Client: The site centres on a glutamate in a target helix, with several binder residues gathered around it. The target is a two-component sensor and regulator from Legionella, possibly just one domain of it, and the binder is a nanobody.

Target sequence: MIIILVEDNPVNQSIMKKILESNVNNVLVKVIGNGEEAVKFFNNKANLHFNLIILDGNLGSKSINGPQVAEAIVKAEIDAPIALWTDDKVMIETMEEVFGRTLPHLDKSPINKTNIINVVKTILDPTTEPTTNRRMTY

Starting nanobody: EVQLVESGGGLVQPGGSLRLSCTASGMDVELSVMGWYRQAPGNQRELAATIFPLGTITYADSVKGRFTISRDKNTVYLQMNSLKPEDTAVYYCHLVDLSNKERATEYWGQGTQVTVSS

The predicted pose of the binder on its target:
């Protein structure tokens, strides 16, 4: 399984990568550390074979942040599940408007390992009921 | 200081057209989200149209095919065709500034009235 993590903070990159690699079997986590690289990556349609994109809102850029990365994903017609990893309500609403739907949210301040594992496992195995008794949609 | 100045509202008959404009000043908006929301009396403010920095455009279902959003630098336009009485509302320019590392910031215009009546 391939998870794309779009996150600029090196500490958050390491924490999320460790959570996923320790709790999801046979996962490869690809980290993209800035918005410009993320837009370039998603514009290459040869990269369409991945199982989840985890997208931060604030990528530390004056020009390319999560909403612009979301635009690139939609424009490339990438058919992968999306989860948002930000607590910024305006960023969440902006990115959900780009995708045209509500999306799963992952807690970030503070980072909630249980929330992350439950949401991610539900997305990666749609036949498994969520441990929170809530059904997640792509 | 960021300012959003709307113009182009007014009274029009059903089937008519109006063009709204909104000019942003006080910041570089080229990489910002800009759009239009509307609020009819007694209703909540709702999306009409948004244009995103990389060219993505979203419309509310109720205006698709009739409204066209476009942008030229600091100015966003809403071309409203085939207007209906249910399009009567105050139209607000909306800007989301995405450049702050810690949080996004929203700005709103003062609103411009659109009235569609025989």

How do they fit together?

Consultant: Numbering sequentially along each chain, that glutamate is the target's E97, met by the binder's L47, T50, F52 and T58. The binder's CDR2 loop also lies against target Q68 and E71, while CDR3 runs past N58, N65, D88, V90 and M91. Every structure and binding effect here is a computational prediction, with nothing measured. Each mutant is built on the best design so far, the reference, and compared with it.

Client: Binder T58, in CDR2, hydrogen-bonds to target E97 and rests against it. Does T58R disrupt association?

Consultant: No, association is predicted to improve, and this becomes the reference. The arginine still lies against E97 but now hydrogen-bonds to the backbone of target E97 and V98. Its reach and positively charged tip probably suit the exposed carbonyls at this helix end.

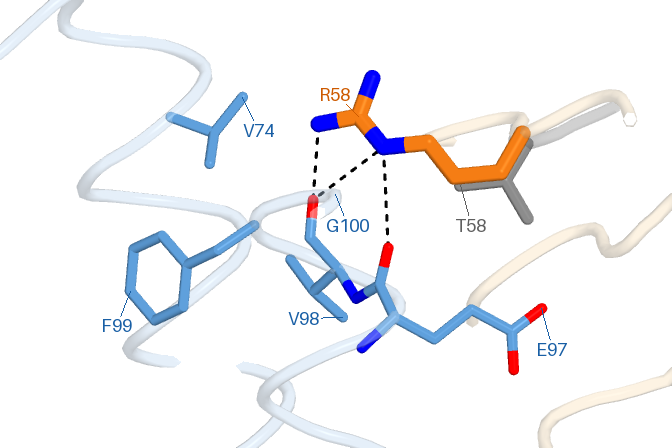
Binder mutation T58R beside target E97 and V98, with the old side chain gray, the new one orange and target residues blue. In every panel, a dashed line is a polar contact in that particular model; only those that persist from model to model count as bonds in the text.

Client: Binder L31, in CDR1, touches target S63. Binder L98, in CDR3, contacts target P67 and M91, and its backbone bonds to N65. Is binding gained or reduced with L31I and L98F together?

Consultant: Neither; predicted binding is about the same, so the reference stays. I31 still touches S63. F98 spreads over target N65, P67, Q68 and M91 but lacks the backbone bond. Wider contact may offset that loss, though the mutations can't be judged separately.

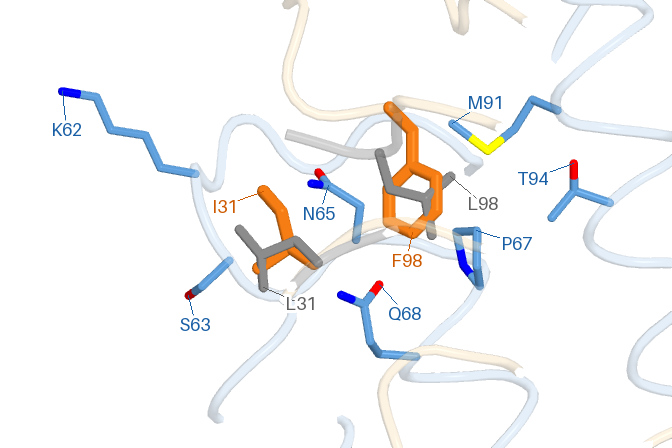
Binder mutations L98F and L31I near target S63, N65, P67, Q68 and M91.

Client: Take binder R58, with its bonds to the target backbone, and binder L98, on target P67 and M91. Which direction does binding move with R58M plus L98Q?

Consultant: Downward, in the prediction. M58 leaves E97 and V98 and touches target R135. Q98 hydrogen-bonds to target N65, Q68 and the S63 backbone but gives up P67 and M91. Binder V96 also gains contact with target V90, and binder E106 comes near the like-charged target E93. The new polar bonds apparently don't cover the losses, but either mutation could be responsible.

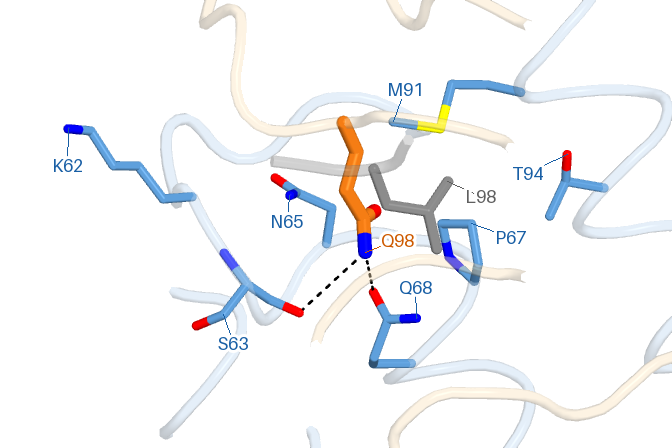
Binder mutation L98Q among target S63, N65, P67, Q68 and M91.

Client: Binder G55, in CDR2, bonds through its backbone to target E71, and binder E102, in CDR3, does likewise to target N58. What consequence do G55L and E102I together have?

Consultant: Modelled binding becomes much weaker. L55 keeps the E71 bond, while I102 loses its bond and only grazes target N58 and D88. Binder S99 picks up contact with target K62. Replacing glycine may strain the CDR2 turn, and isoleucine may suit its polar surroundings poorly; this pair can't separate those ideas.

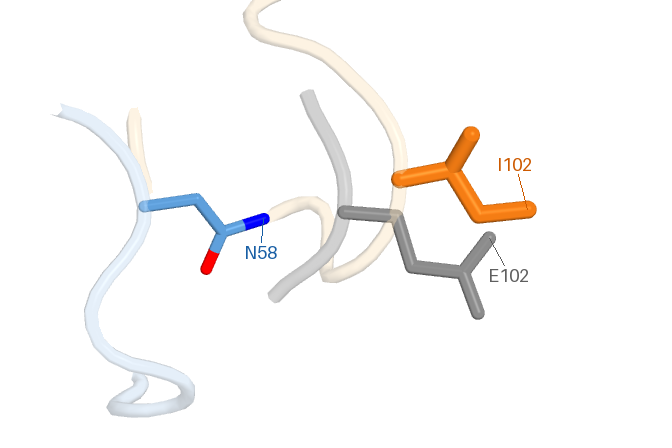
Binder mutation E102I beside target N58.

Client: Binder R58 bonds to the backbone of target E97 and V98. Does R58K, which keeps the charge, disrupt association?

Consultant: Yes, association is predicted to weaken. Lysine bonds to and touches V98 but loses E97. That cost stands even though binder S99 gains a backbone bond with target K62 and binder K101 a salt bridge with target D8. Charge alone seems insufficient: arginine's broad tip can span neighbouring carbonyls more readily.

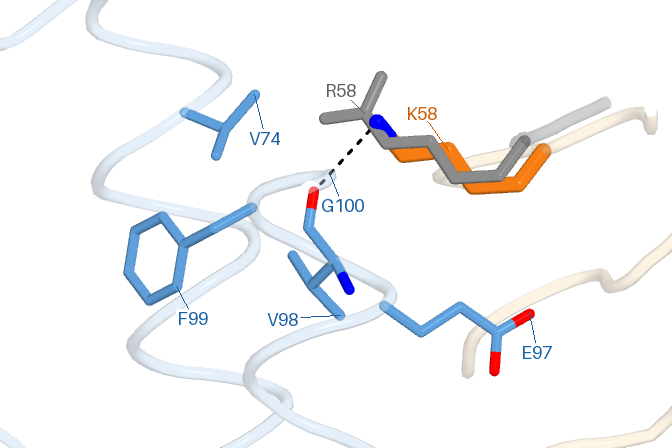
Binder mutation R58K beside target E97 and V98.

Client: Binder A104, in CDR3, sits against target V90 and M91, with a backbone bond to D88. Is binding gained or reduced with A104V?

Consultant: Sharply reduced, by the prediction. Valine still touches V90 and M91, but the D88 bond goes, as does binder L98's contact with M91. The branched side chain probably props the loop away from the surface. A hydrophobic patch doesn't always have room for a larger residue.

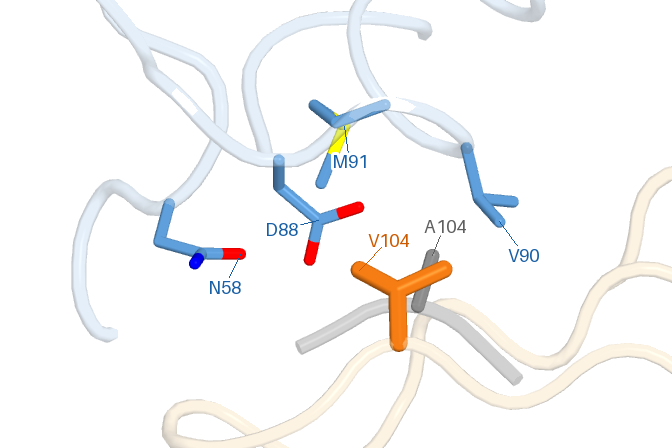
Binder mutation A104V against target D88, V90 and M91.

Client: Binder S99, in CDR3, only brushes target S61 and K62. Which direction does binding move with S99T?

Consultant: Upward, as computed, and this mutant becomes the reference, carrying R58 and T99. Threonine settles against K62. Its extra methyl group plausibly supplies the nonpolar contact that serine is too small to make well, while the hydroxyl remains.

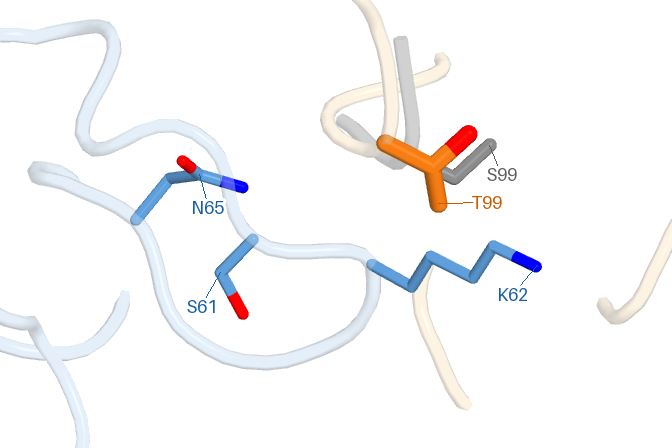
Binder mutation S99T near target S61 and K62.

Client: Binder G55 contacts target E71 through its backbone. What consequence does G55A have by itself?

Consultant: Binding is expected to weaken. A55 keeps that bond, so the contacts don't explain the drop. Glycine allows backbone angles that other residues resist, and a turn needing them would fit both this result and the mutant containing L55.

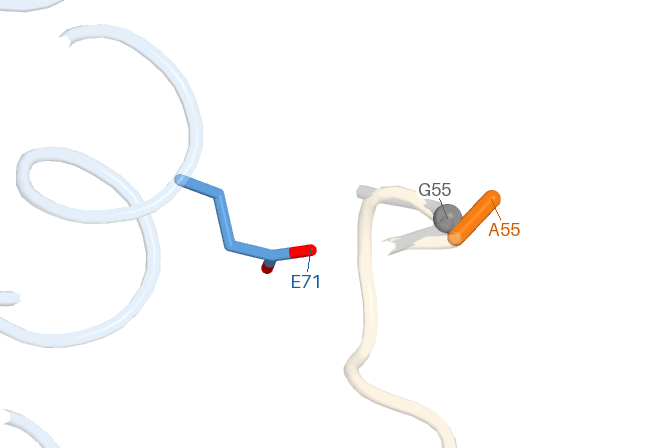
Binder mutation G55A beside target E71.

Client: Binder T50, in CDR2, touches and hydrogen-bonds to target E97. In the present reference, binder E102 only skims target N58 and D88. Does T50K with E102L disrupt association?

Consultant: Yes, the predicted association is severely disrupted. K50 touches E97 and forms a salt bridge with it, while L102 just brushes D88. Lysine may crowd a spot that fits threonine, or losing the glutamate may do the damage. Either way, a new salt bridge doesn't guarantee a better design.

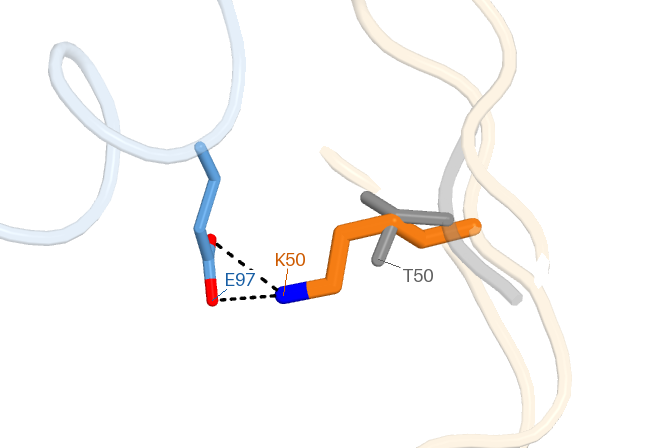
Binder mutation T50K beside target E97.

Client: With binder E102 making so little contact with target N58 and D88, is binding gained or reduced with E102N alone?

Consultant: Reduced, in the model. Asparagine grazes the same residues, so direct contacts offer no explanation. The glutamate's charge or length may help hold CDR3 in shape.

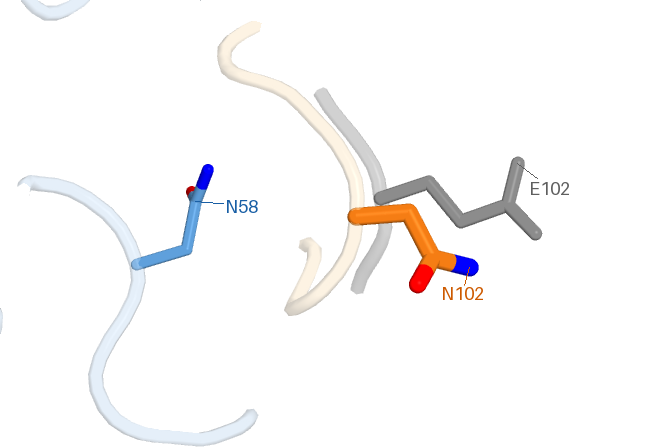
Binder mutation E102N near target N58.

Client: Binder T56, in CDR2, lies against target E71 and bonds to it through both side chain and backbone. Which direction does binding move with T56I?

Consultant: The prediction moves downward. Isoleucine keeps the backbone bond and touches target E71, V74 and K75, and binder L54 gains a backbone bond to K75. But the hydroxyl's bond to E71 is gone, and this shape apparently doesn't fit well enough to repay it.

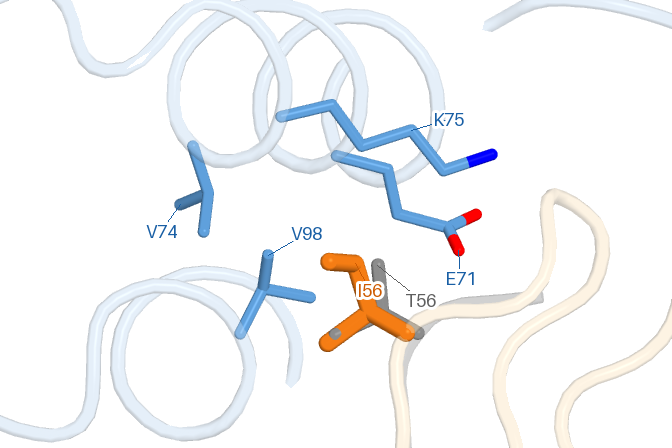
Binder mutation T56I among target E71, V74, K75 and V98.

Client: Binder E106, in CDR3, rests on target V90. What consequence does E106W have?

Consultant: Predicted binding becomes weaker. Tryptophan also touches V90 and finds no further partner. The contacts give no clear cause, though a large ring with so little to cover may remain mostly exposed.

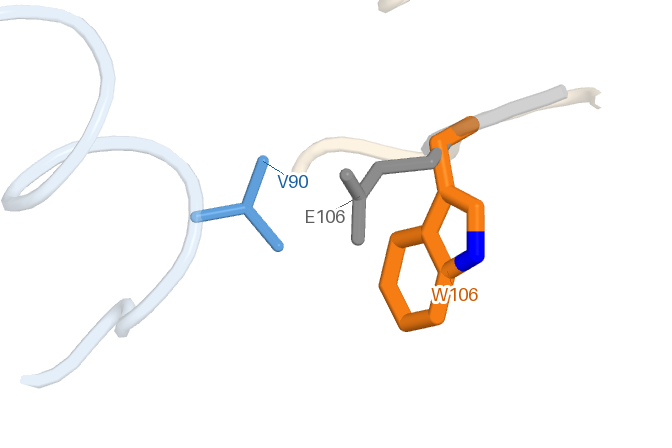
Binder mutation E106W beside target V90.

Client: Back at binder E102, on the fringe of target N58 and D88, does E102I alone disrupt association?

Consultant: Yes, the computed association is weaker. Isoleucine makes only glancing contact with N58. Since a polar and a hydrophobic replacement each fall short, I infer that something particular to glutamate matters, although the contacts don't reveal what.

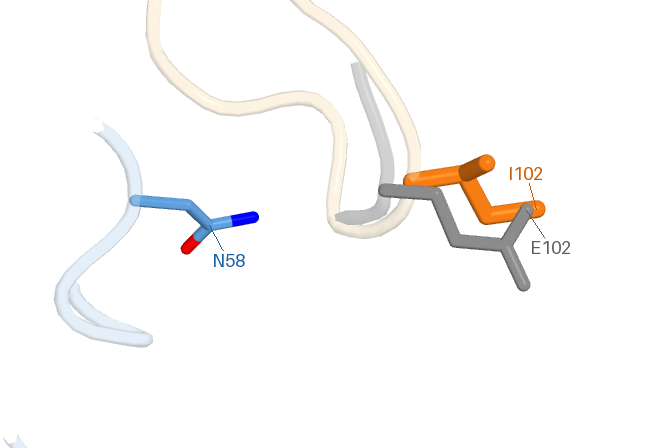
Binder mutation E102I near target N58.

Client: Binder R58 reaches the backbone of target E97 and V98. Is binding gained or reduced with R58S?

Consultant: Greatly reduced, according to the prediction. Serine touches E97 but makes no hydrogen bond to the target. It is probably too short to reach the carbonyls, and it also lacks the bond to E97 that the original threonine makes.

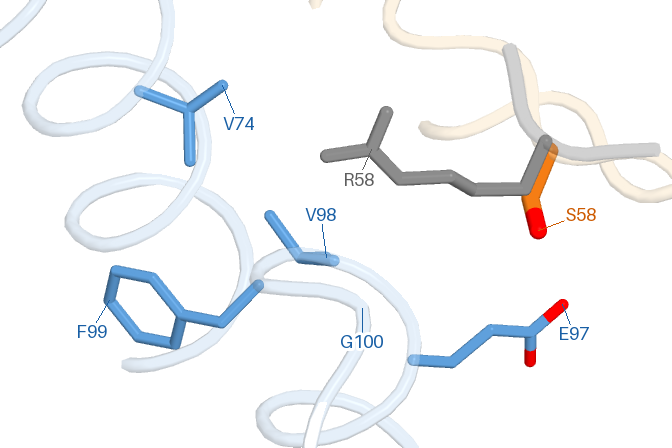
Binder mutation R58S beside target E97 and V98.

Client: Binder L31 touches target S63, and binder T56 has its side-chain and backbone bonds to target E71. Which direction does binding move with L31N plus T56L?

Consultant: Upward, in the prediction, and both mutations join the reference. N31 keeps the S63 contact and hydrogen-bonds to the backbone of target K62. L56 loses the hydroxyl's bond but keeps the backbone one, and lies against target E71, V74 and V98. Meanwhile binder F52 loses target T94, and binder E106 moves near target E93. Leucine branches farther out than isoleucine, which may let it bridge the valines, but neither mutation can take sole credit.

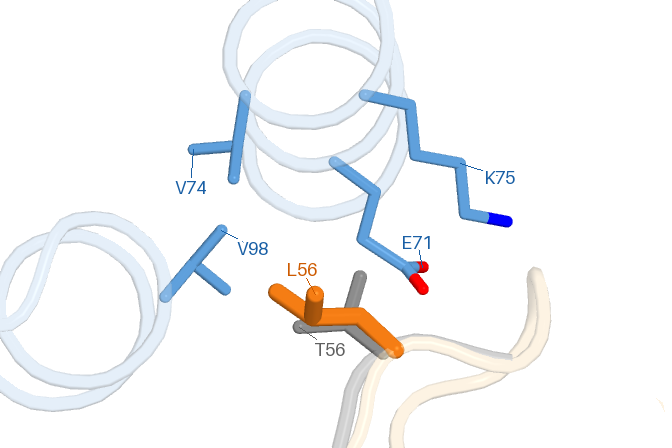
Binder mutation T56L among target E71, V74, K75 and V98.

Client: Binder N31 now bonds to the target's K62 backbone and touches S63. What consequence does N31G have?

Consultant: Essentially none; modelled binding is about the same, and the reference keeps N31. Glycine drops those contacts and makes a backbone bond to target Q68. The asparagine side chain therefore looks dispensable. That hints that L56 drives the previous gain, although the new bond could simply be compensating.

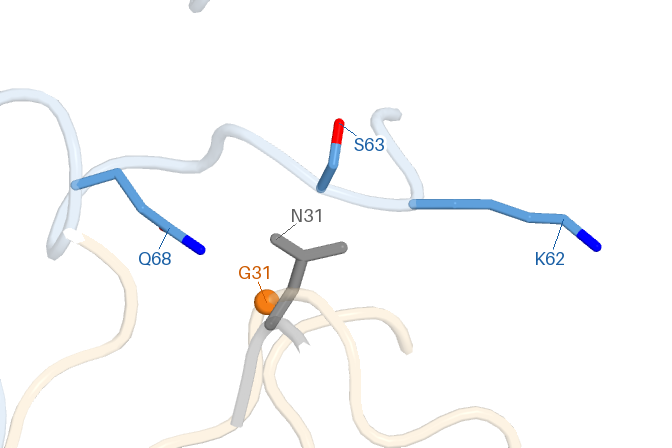
Binder mutation N31G near target K62, S63 and Q68.

Client: Which design comes out best overall?

Consultant: The one carrying L31N, T56L, T58R and S99T. Its predicted binding is far better than the starting nanobody's, and its interface is modelled with confidence.

Final sequence: EVQLVESGGGLVQPGGSLRLSCTASGMDVENSVMGWYRQAPGNQRELAATIFPLGLIRYADSVKGRFTISRDKNTVYLQMNSLKPEDTAVYYCHLVDLTNKERATEYWGQGTQVTVSS

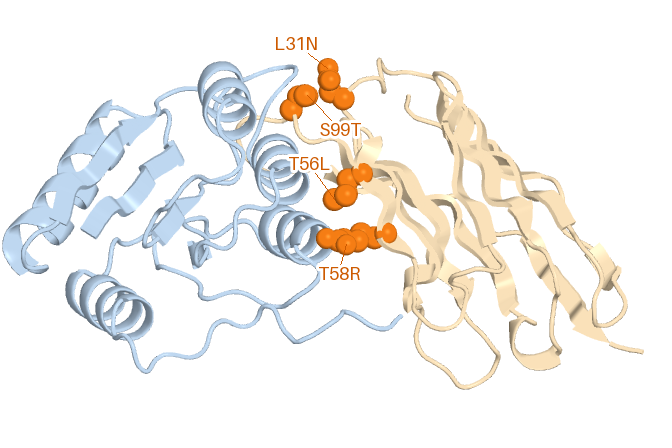
The whole final complex, with the target pale blue, the binder pale orange and side chains that differ from the start as orange spheres.

Client: So what does this target want from a binder?

Consultant: The predictions favor a CDR2 fitted closely to the helices bearing target E71 and E97. That means arginine at binder 58 for the E97 and V98 backbone, glycine at 55 in the stretch whose backbone bonds to E71, and probably leucine at 56 to cover V74 and V98. Binder T50 and F52 remain against E97, though neither is tested alone.

In CDR3, they favor a small alanine at binder 104, allowing the backbone to meet target D88, and threonine at 99 against target K62. A hydrophobic residue at binder 98 seems to suit target P67 and M91, and glutamate is preferred at 102 despite its slight contact. Binder 31 appears tolerant.

They disfavor lysine or serine at binder 58, added bulk at 55 or 104, isoleucine at 56, tryptophan at 106, and replacing E102. Extra contacts, even salt bridges, can accompany weaker predicted binding, so the fit of each side chain and the preservation of backbone bonds look like better guides.